# Reshaping a minibinder against an Ostreococcus thioesterase domain

The starting design is a 67-residue minibinder that lays its third strand alongside a strand of its target, a thioesterase domain-containing protein from Ostreococcus. All structures and binding effects described here are computed, not measured.

Target sequence: MSHEHVVVVRFSETDGQGVVFNGSYPVYADCAFDAWLERAMGKDWAWTCGRSVAVAASSKWNFKKSAKFLDRVRIACRVPRWGTTSFDVEYVGTVDGGACFDGLVTYVSVDAETRRPTPVPRDLKEALSATRSKM

Starting binder: SELVVKIEYEVDGEIRRIQMIEKNEDITFQEAREDLLLYIKRNYPKDYEKIMEDGKYSLEIERRPAN

The strands run antiparallel, with backbone hydrogen bonds joining binder Tyr57, Leu59, Ile61 and Arg63 to target Phe63, Trp61, Ser59 and Ala57, respectively. From the binder's first helix, Phe29 covers target Ala56 through Ser59, and Arg33 rests on target Pro26. Each design below is compared with its parent, the best design up to that point.

## Design 1: F29I

Q: Would the F29I variant be a stronger or a weaker candidate for binding the target?

A: Much weaker, the prediction suggests. Binder Phe29 spreads its ring over the small side chains and backbone of target Ala56 through Ser59. With isoleucine, the binder finds no reliable placement. A shorter, branched side chain probably cannot cover this flat patch.

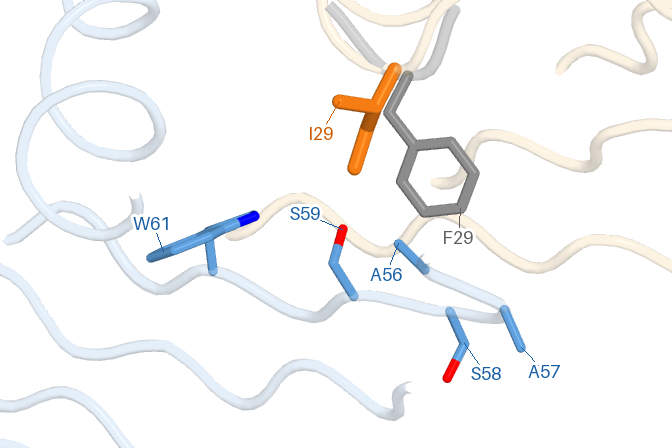
F29I laid onto the parent's pose near target Ala56 through Ser59 and Trp61, with the old side chain gray, the new one orange and target residues blue. Throughout, dashed lines are the polar contacts of just the one model drawn; only those that persist from model to model count as bonds in the text.

## Design 2: F29Y

Q: Following F29Y, how does the binder compare with the parent?

A: It is predicted to bind worse, though the drop is smaller than with isoleucine. Tyrosine keeps the ring that lies over target Ala56 through Ser59, but the modelled pose becomes uncertain. Its added hydroxyl may lack room or a hydrogen-bonding partner.

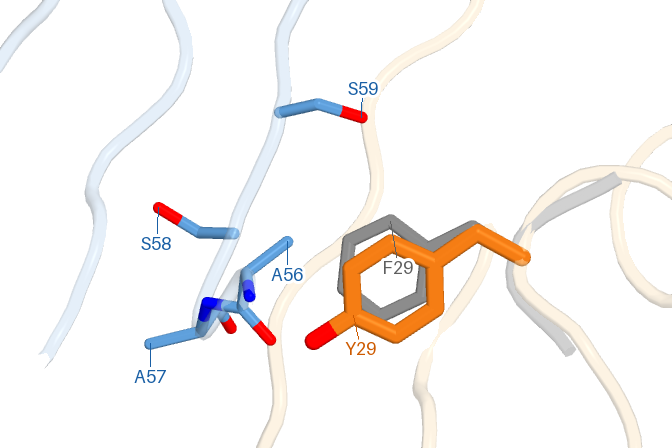
F29Y overlaid on the parent's pose beside target Ala56 through Ser59.

## Design 3: F29P

Q: Will the target be bound less tightly after F29P?

A: Yes, far less tightly, by prediction. No trustworthy arrangement of the complex emerges. Proline gives up the aromatic cover over target Ala56 through Ser59, and its constrained backbone could also disturb the binder's first helix.

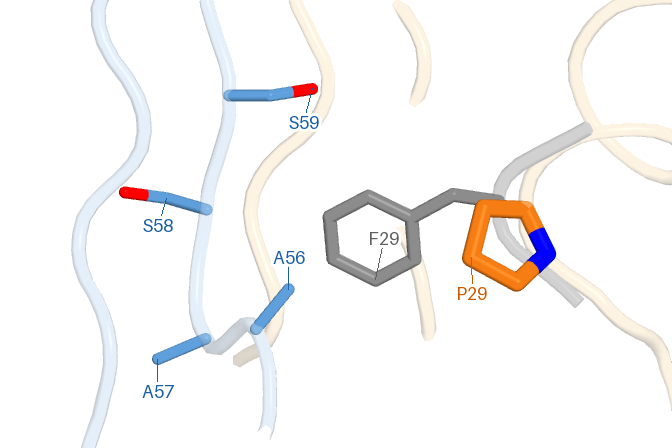
F29P placed on the parent's pose against target Ala56 through Ser59.

## Design 4: Y57K

Q: Does Y57K give this binder better affinity than the parent has?

A: No, much poorer predicted affinity. Binder Tyr57, at the start of the third strand, hydrogen-bonds to target Asn22 and leans on both Asn22 and Phe63. The lysine variant has no dependable pose. A flexible, charged chain is probably a poor substitute for a ring between these uncharged residues.

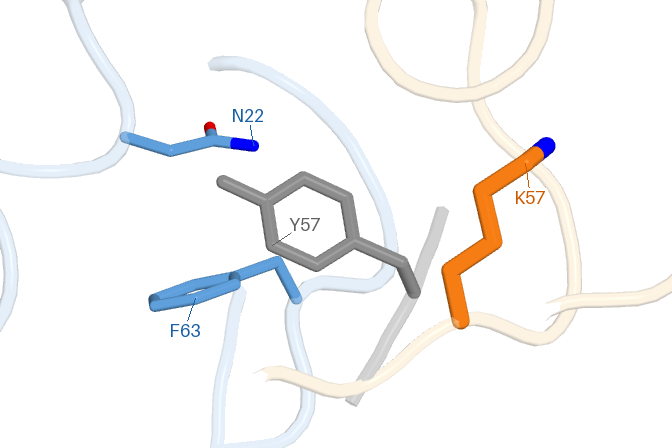
Y57K overlaid on the parent's pose near target Asn22 and Phe63.

## Design 5: I61V

Q: If I introduce I61V, does binding go down?

A: No, predicted binding goes up sharply. Valine keeps the backbone hydrogen bond from the binder's third strand to target Ser59. The gains appear elsewhere, as binder Arg33 now hydrogen-bonds to target Ser59 and lies against target Trp61. Valine suits a strand as isoleucine does, and being one carbon smaller may let the binder's helix settle closer. This design becomes the parent.

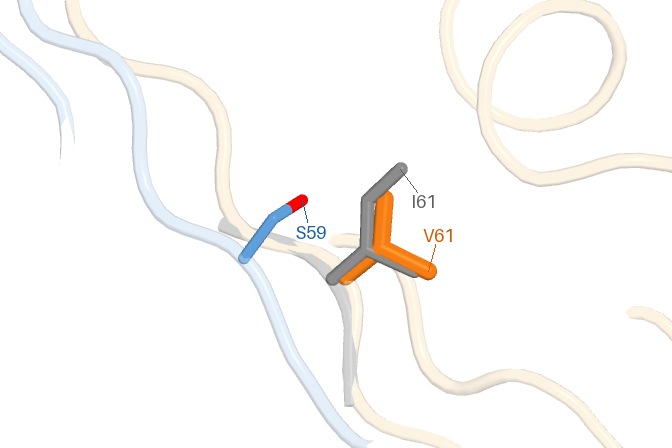
I61V next to target Ser59.

## Design 6: R63Y

Q: Would the R63Y variant be a stronger or a weaker candidate?

A: Far weaker, as modelled. At the end of the binder's third strand, tyrosine keeps arginine's backbone bond and contact with target Ala57. However, binder Arg33 loses its hold on target Ser59 and Trp61, and binder Gln30 loses a hydrogen bond to the backbone of target Gly23. The stiff ring may shift how the helix meets the target.

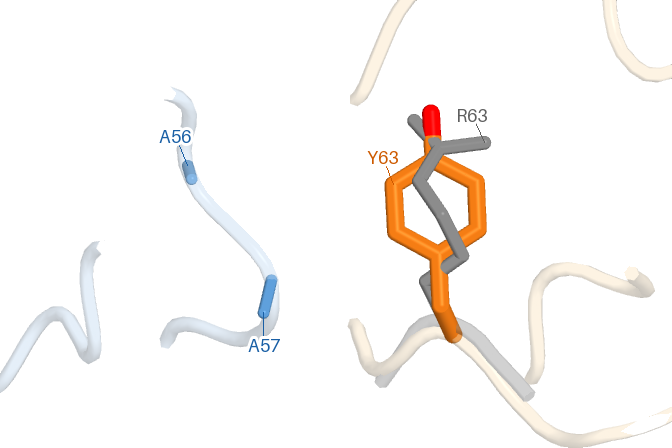
R63Y beside target Ala56 and Ala57.

## Design 7: K56N

Q: Following K56N, how does the binder compare with the parent?

A: It is expected to bind much worse. Binder Lys56, in the loop before the third strand, rests against target Lys64. Asparagine only grazes target Phe63 and Lys64, while binder Leu59 picks up contact with target Phe63. These small shifts do not explain so large a drop.

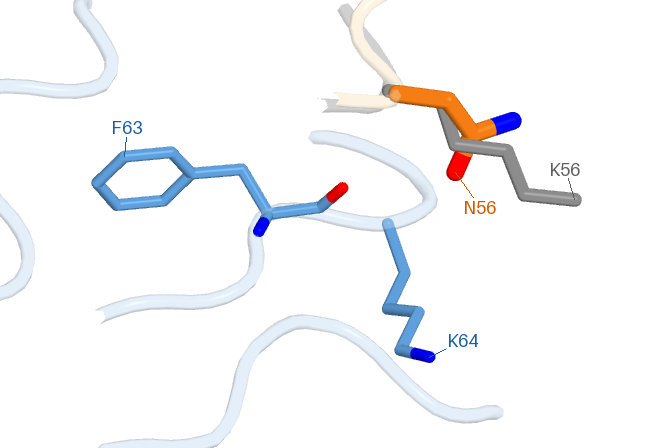
K56N near target Phe63 and Lys64.

## Design 8: Y57W

Q: Will the target be bound less tightly after Y57W?

A: Yes, the prediction is for much looser binding. Tryptophan still touches target Asn22 and Phe63 and keeps the backbone pairing, but tyrosine's hydrogen bond to Asn22 disappears. Binder Met52 gains contact with target Asn22 and binder Gly55 bonds to the backbone of target Lys64, while binder Arg33 leaves target Trp61. The larger ring seems to rearrange the interface, and the new contacts do not compensate.

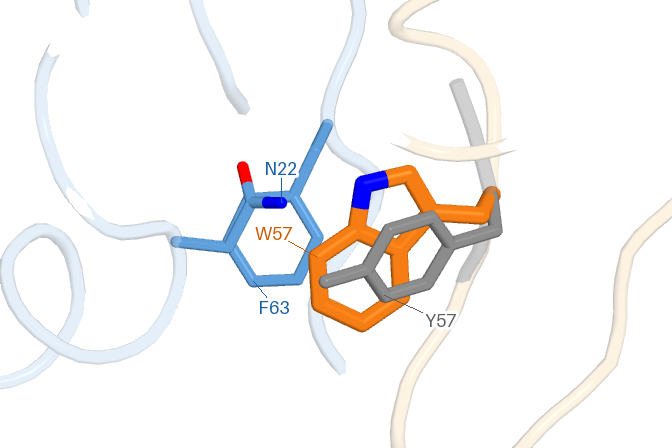
Y57W against target Asn22 and Phe63.

## Design 9: F29A and G55M

Q: Do F29A and G55M together give better affinity than the parent has?

A: No, far poorer computed affinity, with no settled pose. Alanine strips away the ring covering target Ala56 through Ser59. Methionine replaces a flexible loop glycine whose backbone hydrogen-bonds to target Asn22. Either replacement could be responsible.

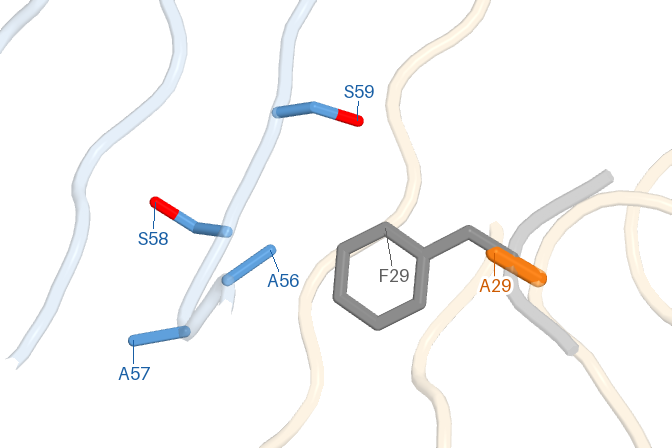
F29A laid onto the parent's pose beside target Ala56 through Ser59.

## Design 10: S58K

Q: If I introduce S58K, does binding go down?

A: Yes, it drops steeply in the prediction. Binder Ser58 sits in the third strand against target Asn62, and with lysine the complex cannot be placed reliably. A long, charged side chain may be awkward where a small, neutral one fits.

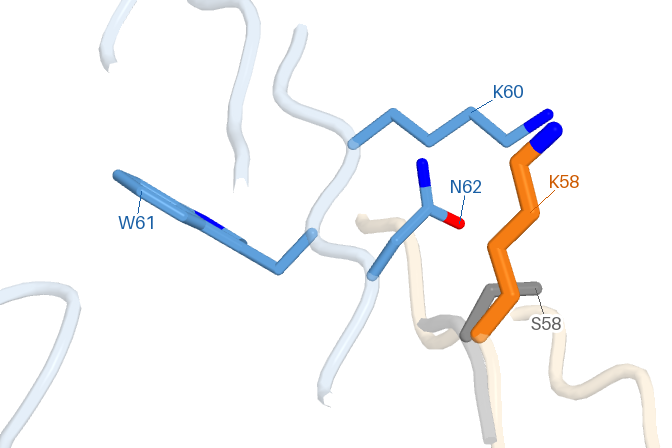
S58K overlaid on the parent's pose near target Lys60, Trp61 and Asn62.

## Design 11: F29A and K56L

Q: Would a variant with F29A and K56L be a stronger or a weaker candidate?

A: Much weaker, the modelling indicates, and its position on the target is unclear. The binder gives up both the ring over target Ala56 through Ser59 and the lysine touching target Lys64. Earlier results make the missing ring a likely cause, but leucine's own effect is not isolated.

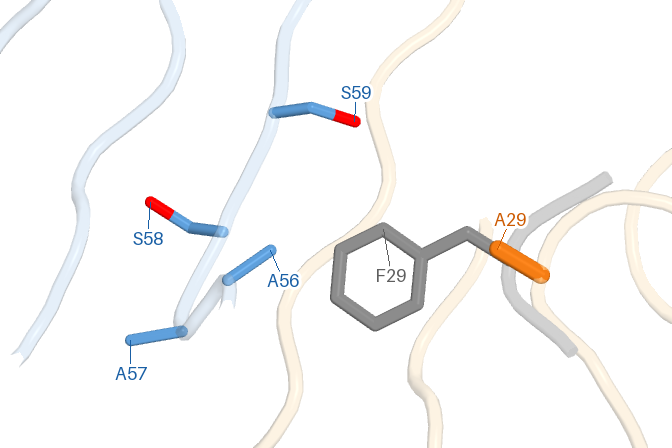
F29A placed on the parent's pose against target Ala56 through Ser59.

## Design 12: S58D

Q: Following S58D, how does the binder compare with the parent?

A: It is predicted to bind far worse. Aspartate in place of the serine touching target Asn62 yields no credible pose. Since both charges fare badly here, the site may prefer a small, neutral residue. Aspartate is also a poor strand former.

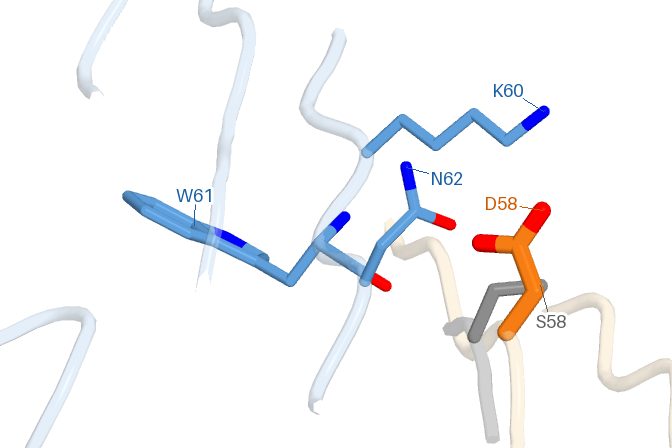
S58D laid onto the parent's pose near target Lys60, Trp61 and Asn62.

## Design 13: K56M and E60F

Q: Will the target be bound less tightly after K56M and E60F?

A: Yes, much less tightly, as computed. In the parent, binder Lys56 touches target Lys64 and binder Glu60 lies against target Lys60. With both made hydrophobic, the pose is unresolved. Losing an acid beside a target lysine could matter, but the two effects cannot be separated.

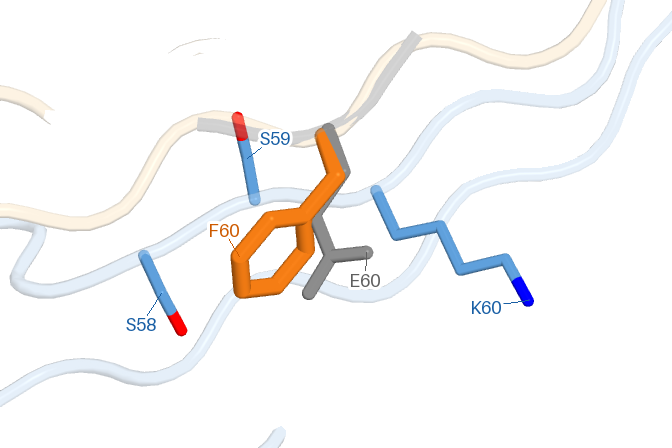
E60F near target Ser58, Ser59 and Lys60.

## Design 14: E60L

Q: Does E60L give this binder better affinity than the parent has?

A: No, much poorer predicted affinity, and no convincing pose. This time the third-strand glutamate is replaced alone. Leucine is similar in size but uncharged, which suggests that the negative charge beside target Lys60 is useful.

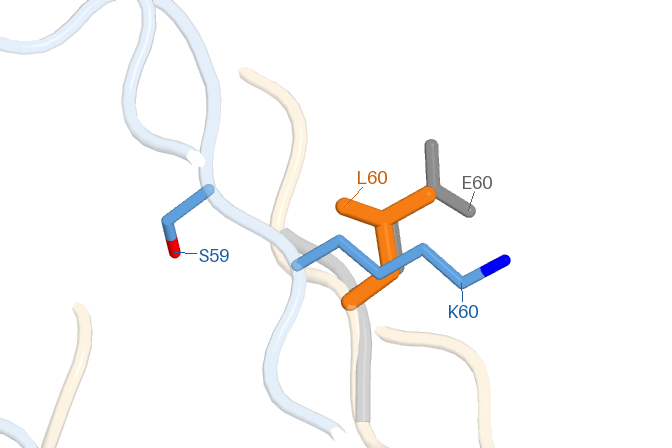
E60L overlaid on the parent's pose beside target Ser59 and Lys60.

## Design 15: F29L

Q: If I introduce F29L, does binding go down?

A: Yes, modelled binding falls a long way, and the binder's placement becomes doubtful. Leucine is hydrophobic and comfortable in a helix, so those qualities appear insufficient. Target Ala56 through Ser59 seems to call for a broad, flat ring.

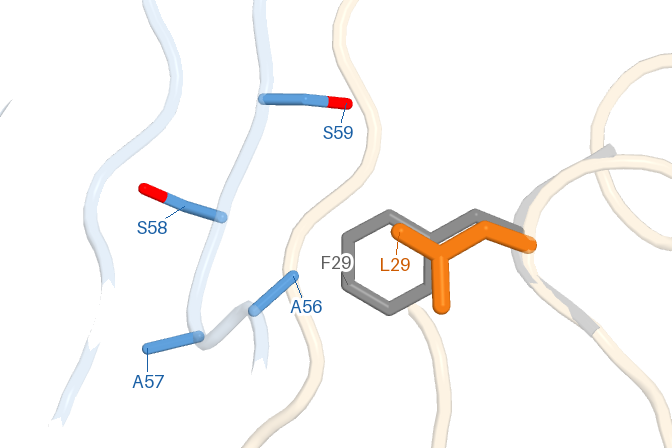
F29L placed on the parent's pose against target Ala56 through Ser59.

## Design 16: L59I and E62T

Q: Would a variant with L59I and E62T be a stronger or a weaker candidate?

A: Stronger, the prediction suggests. Binder Ile59 keeps the backbone bond to target Trp61 and touches target Phe63, which the parent's leucine does not. Binder Thr62 rests on target Ser58, as glutamate does. Both new residues branch near the backbone, which may steady the strand, though neither can be credited alone. Both carry forward into the new parent.

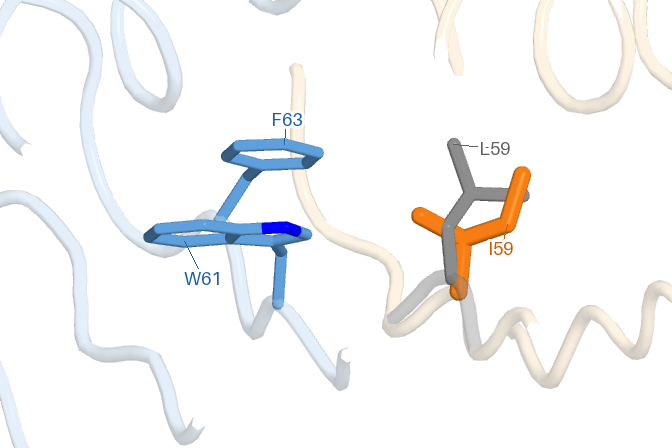
L59I beside target Trp61 and Phe63.

## Design 17: K56I

Q: Following K56I, how does the binder compare with the parent?

A: It is predicted to bind better, and the replacement is kept. Lysine's contact with target Lys64 gives way to a light brush against target Phe63 and Lys64. Asparagine makes similarly faint contact and also removes the charge, yet fares badly, so neither change explains the gain. Isoleucine may instead favor an extended backbone leading into the strand.

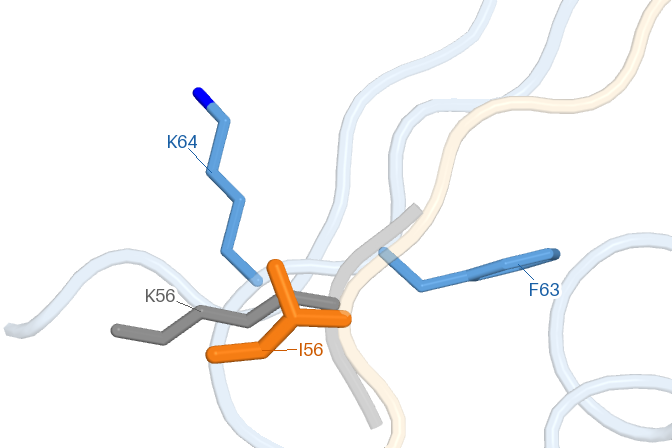
K56I near target Phe63 and Lys64.

## The best design and what the target wants

Design 17 is the best overall, carrying K56I, L59I, I61V and E62T. It is predicted to bind far better than the start, and its interface is modelled with confidence.

Final binder: SELVVKIEYEVDGEIRRIQMIEKNEDITFQEAREDLLLYIKRNYPKDYEKIMEDGIYSIEVTRRPAN

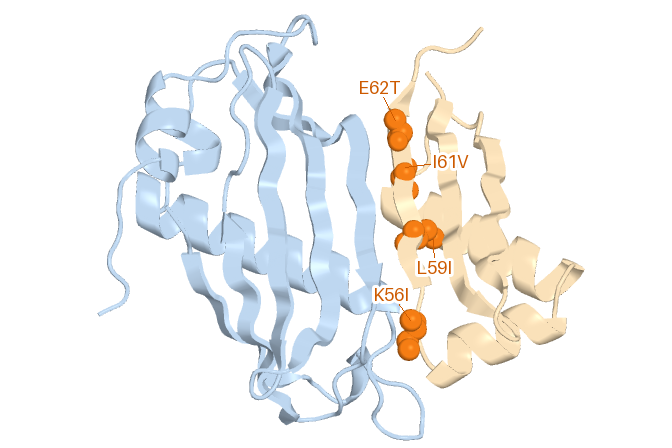
The final complex, with the target pale blue, the binder pale orange and side chains that differ from the start shown as orange spheres.

The predictions favor a binder strand paired through positions 57, 59, 61 and 63 with target Phe63, Trp61, Ser59 and Ala57. Side chains that branch near the backbone do well in this region: valine at 61, isoleucine at 56, and isoleucine at 59 together with threonine at 62.

They also favor phenylalanine at binder position 29 over the flat target patch, and tyrosine at 57 against target Asn22 and Phe63. That tyrosine no longer hydrogen-bonds to Asn22 in the final design, so its ring's fit may matter most. Binder position 58 appears to need a small, neutral residue, and position 60 an acid beside target Lys60. Further support comes from binder Arg33 on target Pro26, Ser59 and Trp61, binder Gln30 on target Gly23, and the binder Gly55 backbone on target Asn22.

On the binder, the predictions argue against every tested substitute for Phe29, asparagine at 56, lysine or tryptophan at 57, either charge at 58, leucine at 60, and tyrosine in place of Arg63.